# Reading an Acidic, Aromatic Binding Site

How does a small binding domain hold a surface that is both negatively charged and rich in aromatic rings? Acidic side chains call for positive partners and repel negative ones, while the rings between them offer flat, greasy surface that charge alone cannot use. A binder here has to satisfy both, with loops that hold their shape.

The target is a GNAT-family acetyltransferase from the Terrabacteria group, possibly one domain of a longer protein. Enzymes of this family typically move an acetyl group from acetyl-CoA to another molecule. The binder is a nanobody, a single antibody domain that makes contact through three loops; both chains are numbered sequentially. All structures and binding outcomes below are computed, not measured, and whether any design really binds is unknown.

Target sequence: MFLFFNHFDTIAGHPLTLKIIEKNPGDQQAIPFYYYNILLSGSDQPIGKISLRVGHNFHSYYNGNIGYEIDLAHRGHHYAAAACQMLFPLAKAHGMEYLDITCDEDNIASYKTLERLGVELLEICTPPQSYCYWNETIQPHRIYRLKLQ

Starting nanobody sequence: QVQLVESGGGLVQPGGSLRLSCAASGFNLRLYRLAWFRQAPGKEREGVSWLDWSTGETTYVDSVKDRFTISRHNANNTVYLQMNMLKPEDTAIYYCAAGPLFFDSEKESRYPYWGQGTQVTVSS

Here is the predicted structure of the unmutated complex.
Amino acid sequence: MFLFFNHFDTIAGHPLTLKIIEKNPGDQQAIPFYYYNILLSGSDQPIGKISLRVGHNFHSYYNGNIGYEIDLAHRGHHYAAAACQMLFPLAKAHGMEYLDITCDEDNIASYKTLERLGVELLEICTPPQSYCYWNETIQPHRIYRLKLQ
Amino acid sequence: QVQLVESGGGLVQPGGSLRLSCAASGFNLRLYRLAWFRQAPGKEREGVSWLDWSTGETTYVDSVKDRFTISRHNANNTVYLQMNMLKPEDTAIYYCAAGPLFFDSEKESRYPYWGQGTQVTVSS
Repeated sequence: MFLFFNHFDTIAGHPLTLKIIEKNPGDQQAIPFYYYNILLSGSDQPIGKISLRVGHNFHSYYNGNIGYEIDLAHRGHHYAAAACQMLFPLAKAHGMEYLDITCDEDNIASYKTLERLGVELLEICTPPQSYCYWNETIQPHRIYRLKLQ
Repeated sequence: QVQLVESGGGLVQPGGSLRLSCAASGFNLRLYRLAWFRQAPGKEREGVSWLDWSTGETTYVDSVKDRFTISRHNANNTVYLQMNMLKPEDTAIYYCAAGPLFFDSEKESRYPYWGQGTQVTVSS
């Protein structure tokens, strides 16, 4: 049984606050994850969402441990990178030594966000057919690793 | 085995309404975003509406906003698309799709699971 931490339900910072939406134990393929609204601090209106998948398996290498979406009106302010960094203490509290972070090969905005975090590019590849979210139109992924120590 | 099955398409006059259904089986839907895509004759498949199962949040492309409503029924794992004030340009095959929550949710390439499609034809 996976044990979620409750004291990370609100992760306060500036300019952002992360507020928990769901703590999901996953299933046989999806590892457990925390799912957050991203808010500008002092606002109750979400500007995006971010998740942390805790642990590593075959599929998480291609999914990444962090996924995010920033609403179109709020893009271009480095909020995705800031929100990612706010999750590092939670990842460390679960004993994670690194995070895998992925984006599509042609997603310029997303890989520029990853560069700000100081990640190492491991490879650019098309996930294999055994990957749980494989489909006929799947795009190559950039797979980055961020060491947390 | 996961499966998505659409129903409810048909022929309707301009200004009319249709309700599409998408029955999902074999899914832990709280891991997924459900989406409706459509493909008009001679055009690329495009997203129409999205529903985040865990939060209930919905999104629409501008061309259908205020005319279409995506919704869910938790007990029977079904997603609906209520289409009102239909126009000839809404004529398309409508597809239900399911994909993971986390990134580029509007891109077709993020959806590994698809239904067979259901035809909607709007003509006088």

The starting design is the first reference. A mutated design replaces it only when predicted to bind better.

## The third loop and the acidic patch

The binder's Tyr111, late in the third loop, only grazes the target's Asn135. What might Tyr111Glu do, trading a ring for a negative charge?

Predicted affinity falls sharply, and the reference stays. The model finds no dependable placement for Glu111. Losing the aromatic ring may matter, but so slight a contact with the target does not explain so large a drop.

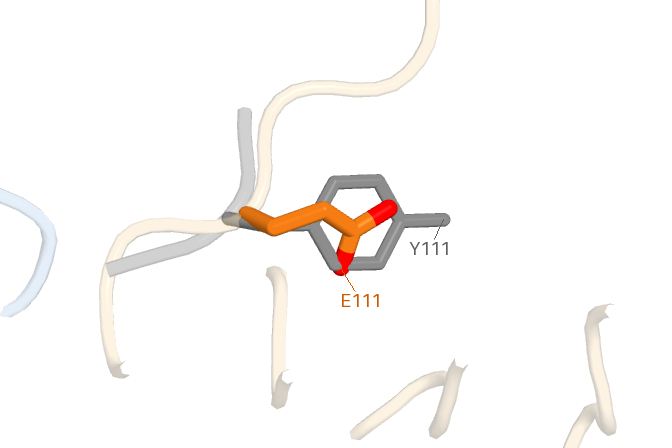
Tyr111Glu in close-up, with the old side chain in gray and the new one in orange; target residues would be blue, but none is close enough to be drawn. Only one of the repeated predictions is pictured each time, with dashes for its possible hydrogen bonds; only those that persist from model to model count as bonds in the text.

In the next step, two mutations arrive together: Arg30Ser in the first loop and Lys107Arg in the third. Arg30 forms a salt bridge with the target's Glu22, and Lys107 pairs with its Asp104 and Asp106. Does the pair help or hurt?

It outperforms the reference in silico and becomes the new one. Ser30 now makes a backbone hydrogen bond to Asn24. Arg107 keeps both salt bridges and also packs against Asp104 and Asn107, perhaps because arginine is larger than lysine. The two effects cannot be separated.

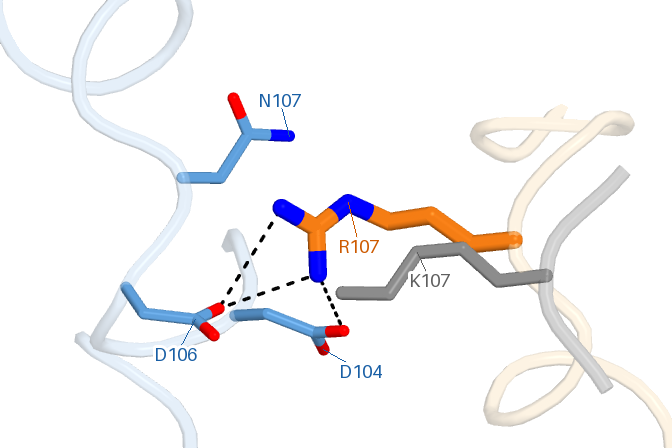
Lys107Arg, with the target's Asp104, Asp106 and Asn107.

Now consider Glu57Asp in the second loop with Leu101Lys in the third. Glu57 pairs with the target's Lys49 and packs on Ile21; Leu101 packs on Phe33. What happens when one acid is shortened and a greasy residue gains a charge?

The modelled interaction gets stronger, and both mutations are carried forward. Asp57 keeps the salt bridge to Lys49. Lys101 forms one with Glu22, packs on Phe33 and Tyr35, and adds a backbone hydrogen bond to Tyr35. A positive charge beside Glu22 is a plausible benefit, though the step does not isolate it.

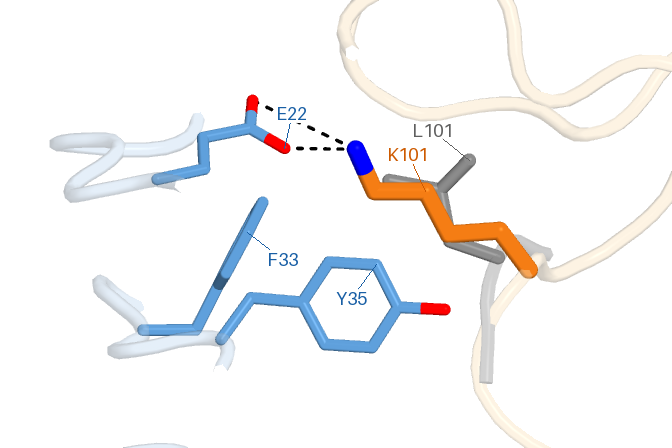
Leu101Lys, with the target's Glu22, Phe33 and Tyr35.

## Where the first and third loops meet the target

Leu31, in the first loop, packs on the target's Asp27, Ala30 and Phe33, while Arg107 holds Asp104 and Asp106. What would Leu31Glu together with Arg107Phe do?

This pair is predicted to diminish binding severely, so the reference is unchanged. Glu31 sits near Asp27, negative beside negative, and Phe107 packs only on Asn107, with both salt bridges gone. Either charge problem could contribute; their shares are unknown.

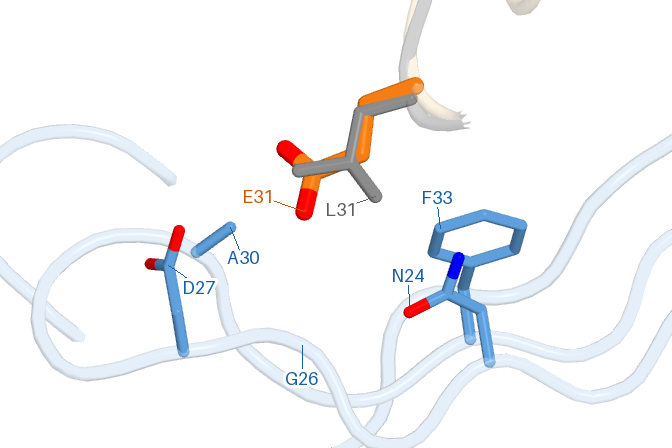
Leu31Glu, with the target's Asn24, Gly26, Asp27, Ala30 and Phe33.

Pro100 packs on the target's Tyr133, and Arg110 forms a salt bridge with Asp104 and a hydrogen bond to His141. Can Pro100Tyr, with its added ring, accompany Arg110Thr?

The double mutant underperforms in silico, and the reference holds. Tyr100 packs on both Asn63 and Tyr133, but Thr110 has no lasting contact with the target. Threonine carries no charge to offer Asp104, which may explain the loss, although the mutations were not tested apart.

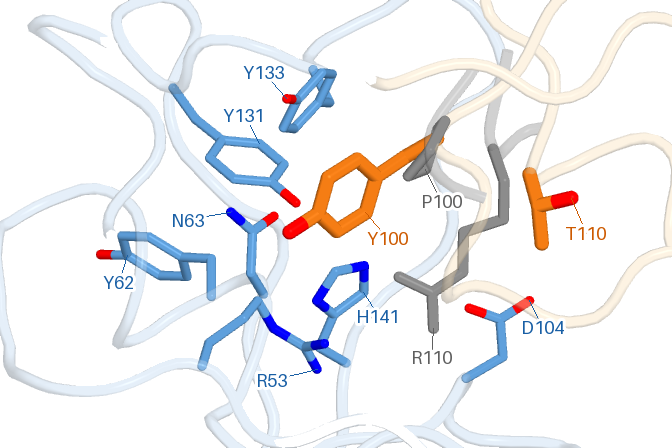
Pro100Tyr and Arg110Thr, with the target's Arg53, Tyr62, Asn63, Asp104, Tyr131, Tyr133 and His141.

Both chains have an aspartate numbered 104, and the two lie close together. What does Asp104Pro in the binder change?

Predicted affinity rises, and the mutant becomes the reference. Pro104 itself merely brushes the target's Tyr68 and Glu69, and Arg33's salt bridge to Glu69 disappears from the model. The likeliest gain is therefore relief from repulsion between two negative charges, not a new contact.

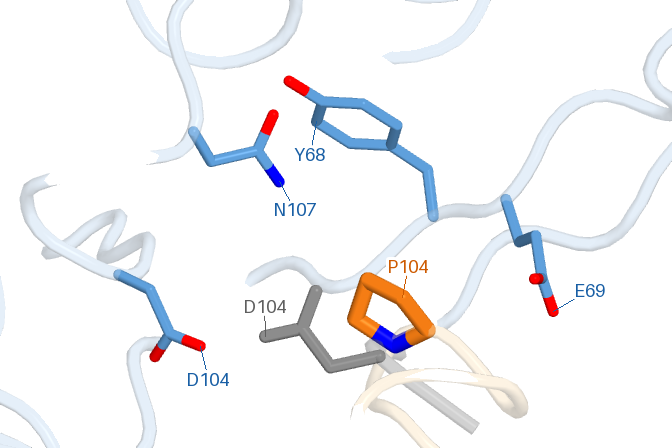
Asp104Pro in the binder, with the target's Tyr68, Glu69, Asp104 and Asn107.

## The second loop beside Glu22

Thr55 lightly touches the target's Ile21 and Glu22. Would the greasier Thr55Ile change much?

Predicted binding is essentially level, so the reference stays. Ile55 packs on Glu22 and Tyr35, but elsewhere Leu31 loses its packing on Phe33 and Ser109 its hydrogen bond to Asp104. Local gains and distant losses may roughly cancel.

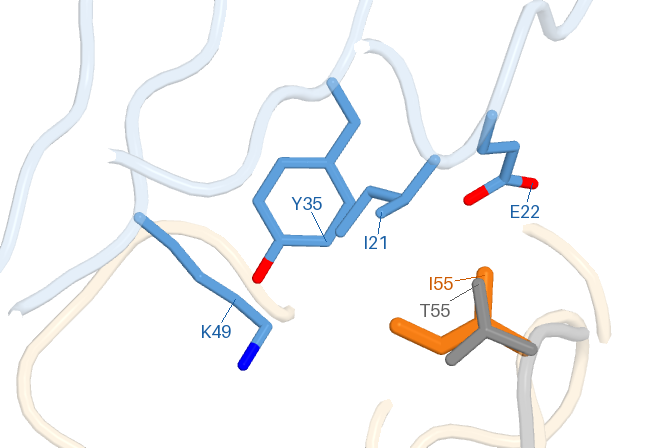
Thr55Ile, with the target's Ile21, Glu22, Tyr35 and Lys49.

Next door, Ser54 makes a hydrogen bond to Glu22. How much hangs on that one small polar group, if the mutation is Ser54Ala?

Enough to notice: the modelled interaction gets weaker, and the mutation is not kept. Ala54 just skims Glu22. Alanine is close to serine in size but cannot form the side-chain hydrogen bond, the simplest explanation for the decline.

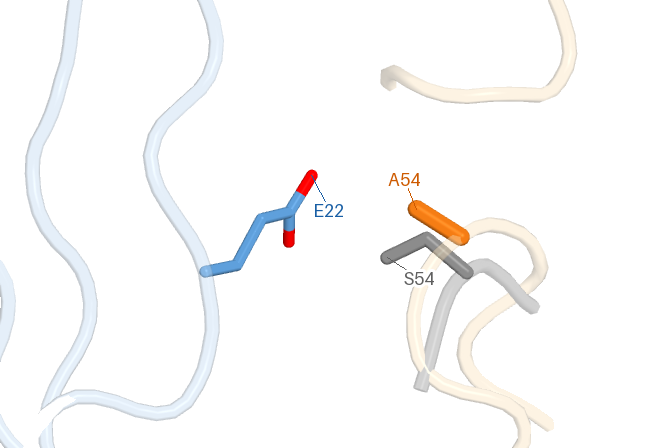
Ser54Ala, with the target's Glu22.

Suppose position 54 becomes larger and greasy while position 100 becomes polar: Ser54Leu with Pro100Thr. The old residues give a hydrogen bond to Glu22 and packing on Tyr133. What follows?

A steep fall in predicted affinity follows, leaving the reference in place. Leu54 packs on Glu22 without a hydrogen bond, and Thr100 still packs on Tyr133. Leucine's poor match to a charged partner is a likely contributor, but Pro100Thr may add to the damage.

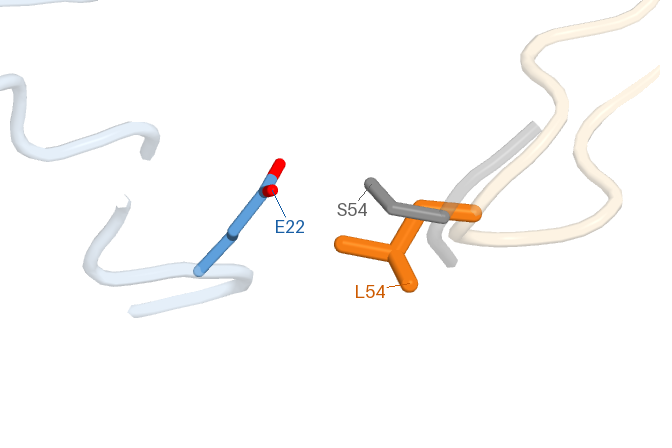
Ser54Leu, with the target's Glu22.

Thr55Asn comes with Tyr111Lys. Thr55 grazes Ile21 and Glu22; Tyr111 grazes Asn135. Does a polar residue at one site and a positive charge at the other suit the complex?

The combination is predicted to diminish binding heavily, and it is dropped. The model gives neither new side chain a dependable position, so contacts cannot explain the result. Losing the ring at 111 is a suspect, since Tyr111Glu alone also fared very badly, but Thr55Asn is not cleared.

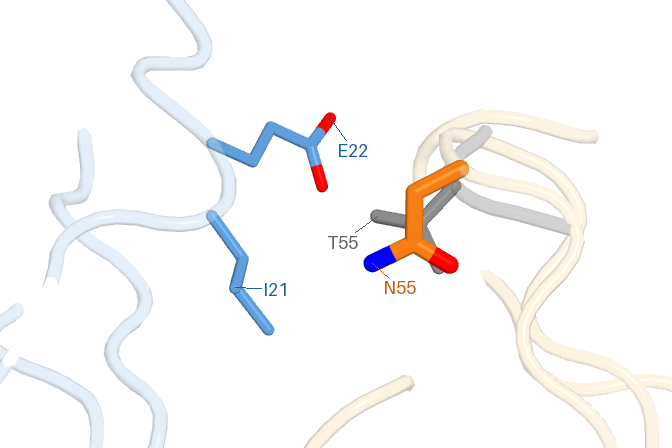
Thr55Asn, laid onto the earlier design's pose, with the target's Ile21 and Glu22.

## The third loop's charge and greasy surface

Glu108 has no steady contact with the target. Can Glu108Arg, a full reversal of charge, matter there?

It is predicted to boost binding, and Arg108 enters the reference. Yet it only brushes Thr137, so direct contact explains little. A more positive loop facing an acidic surface may be favored at longer range.

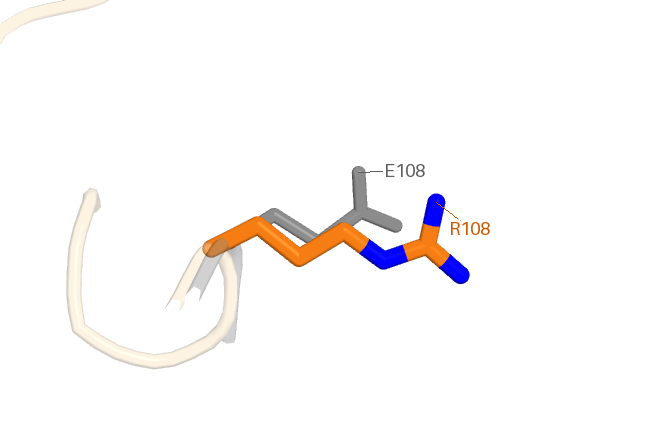
Glu108Arg, with no target residue close enough to be drawn.

Phe103 packs on the target's Asn63 and Tyr133. Is its ring required, or will Phe103Leu serve?

The prediction barely distinguishes them, and the reference keeps Phe103. Leu103 packs on the same two residues. Both side chains are greasy, which probably suffices here.

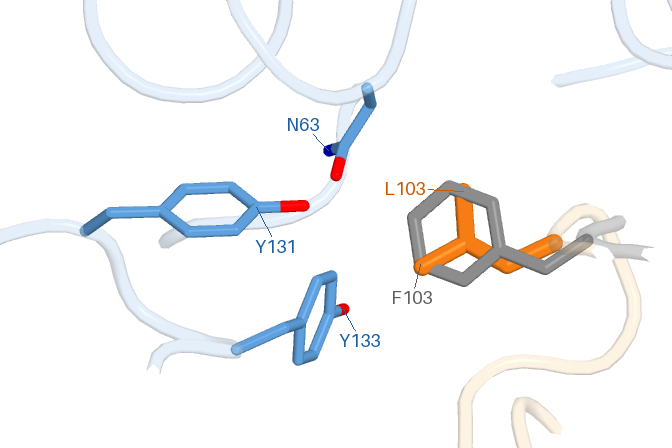
Phe103Leu, with the target's Asn63, Tyr131 and Tyr133.

## The first loop's edge and the ring of Tyr133

Ser30 meets Asn24 through a backbone hydrogen bond. What if its side chain is removed, as in Ser30Gly?

Predicted affinity holds steady; the reference remains. Gly30 only grazes Glu22 and Asn24, and the hydrogen bond is no longer seen. Since serine's side chain was not making that bond, little may be lost with it.

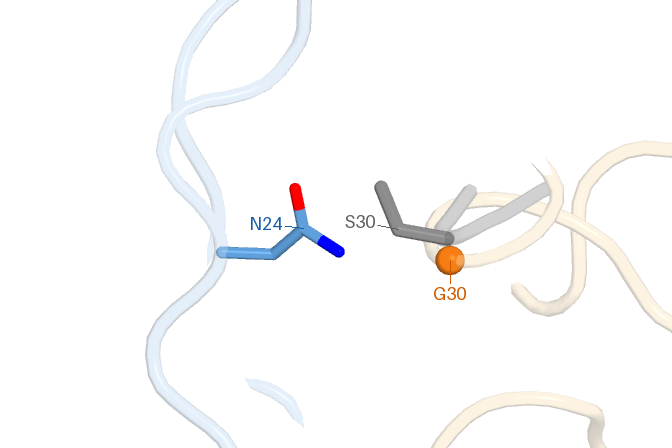
Ser30Gly, with the target's Asn24.

Pro112 packs on Tyr133. Could Pro112Val do the same job?

In silico, the two perform alike, so Pro112 stays. Val112 also packs on Tyr133, and one greasy residue seems to stand in for another.

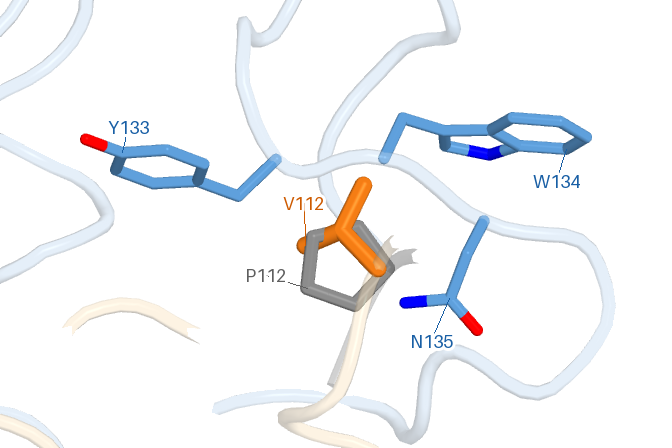
Pro112Val, with the target's Tyr133, Trp134 and Asn135.

Ser54Arg offers Glu22 a positive charge, while Pro112Tyr offers Tyr133 another ring. The old residues supply a hydrogen bond and packing at those same places. Do the larger replacements improve on them?

They underperform in silico, and the reference stands. Arg54 does form a salt bridge with Glu22, and Tyr112 still packs on Tyr133. However, Ser109 loses its backbone hydrogen bond to Asn135, and Arg107 its packing on Asp104. The added bulk may disturb neighboring contacts; which mutation is responsible is unclear.

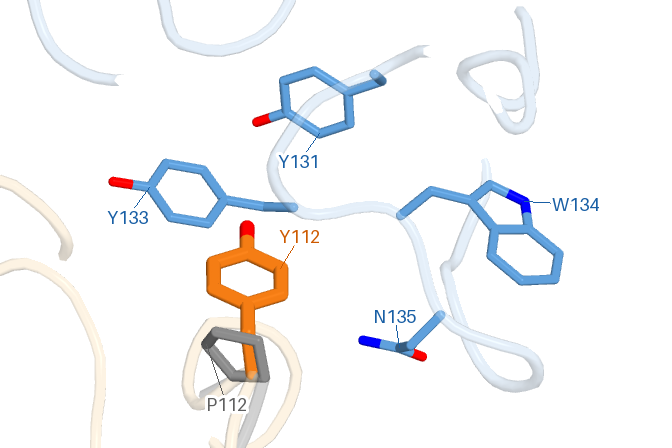
Pro112Tyr, with the target's Tyr131, Tyr133, Trp134 and Asn135.

## Phe33, Tyr35 and the loop's support

Leu31 packs on Phe33; Lys101 pairs with Glu22, packs on Phe33 and Tyr35, and makes a backbone hydrogen bond to Tyr35. What do Leu31Phe and Lys101Arg, both seemingly mild, do together?

Predicted affinity drops a long way, and neither is kept. Phe31 packs on Asn24, Gly26 and Asp27 instead of Phe33. Arg101 keeps its salt bridge and Tyr35 packing but loses Phe33 and the backbone bond. Similar chemistry in a different size may not fit, though the blame cannot be divided.

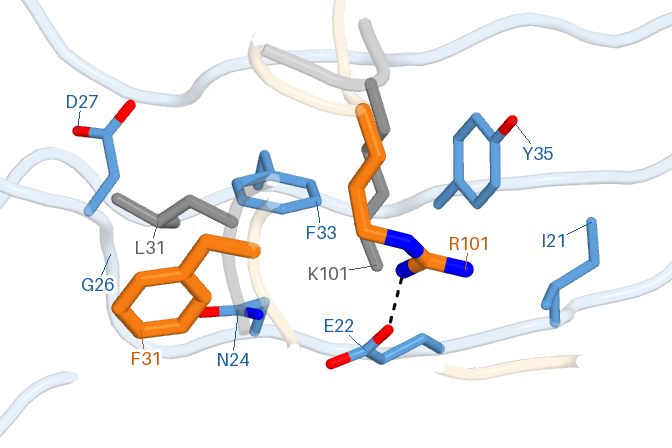
Lys101Arg and Leu31Phe, with the target's Ile21, Glu22, Asn24, Gly26, Asp27, Phe33 and Tyr35.

Tyr111 still only grazes Asn135. What does Tyr111Ala reveal by removing the ring without adding charge?

The modelled interaction becomes much weaker, and the reference keeps its tyrosine. Ala111 touches Asn135 just as lightly, while Ser105 loses its hydrogen bonds to Glu69. Perhaps the ring supports the loop's shape, but the contacts do not prove it.

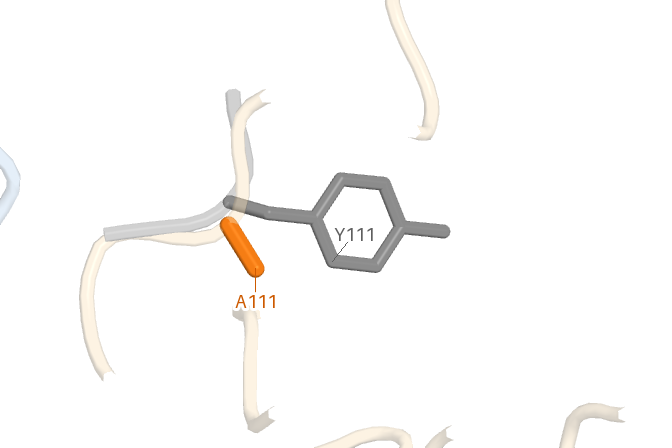
Tyr111Ala, with no target residue close enough to be drawn.

## What this target wants from a binder

The best design overall carries Arg30Ser, Glu57Asp, Leu101Lys, Asp104Pro, Lys107Arg and Glu108Arg, and its predicted affinity is far above the starting design's.

Final nanobody sequence: QVQLVESGGGLVQPGGSLRLSCAASGFNLSLYRLAWFRQAPGKEREGVSWLDWSTGDTTYVDSVKDRFTISRHNANNTVYLQMNMLKPEDTAIYYCAAGPKFFPSERRSRYPYWGQGTQVTVSS

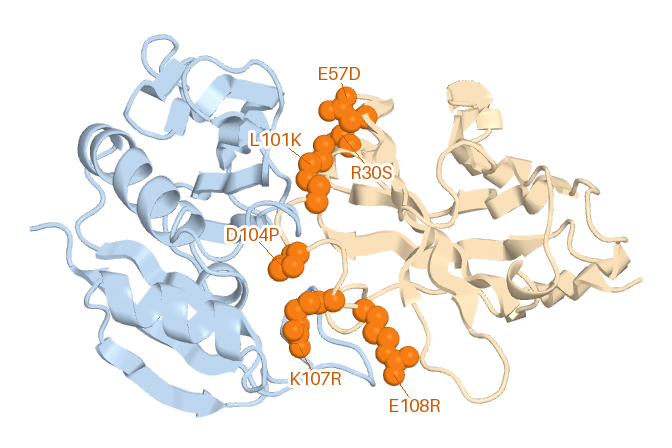
The whole final complex, with the target in pale blue, the binder in pale orange and the side chains that differ from the start as orange spheres.

The predictions favor positive charge where the third loop faces acids: Lys101 at Glu22, and Arg107 and Arg110 at the target's Asp104, with Arg107 also reaching Asp106. Support for each is tangled with a partner mutation. They also favor removing negative charge, most clearly at binder position 104. Asp57, facing Lys49, is a sensible exception.

Position 54 favors a small side chain that can hydrogen-bond to Glu22: alanine alone does worse, and leucine and arginine fail in pairs. Position 31 appears to favor leucine against Phe33, though its replacements were never tested alone. Greasy contact with Tyr133 matters more than exact shape at 103 and 112, where leucine and valine match the originals. Positions 30 and 55 tolerate glycine and isoleucine.

Tyr111 is best left alone. Glutamate and alanine each fare very badly there, as does lysine in a pair, even though the tyrosine hardly touches the target. A residue can matter without making an obvious contact.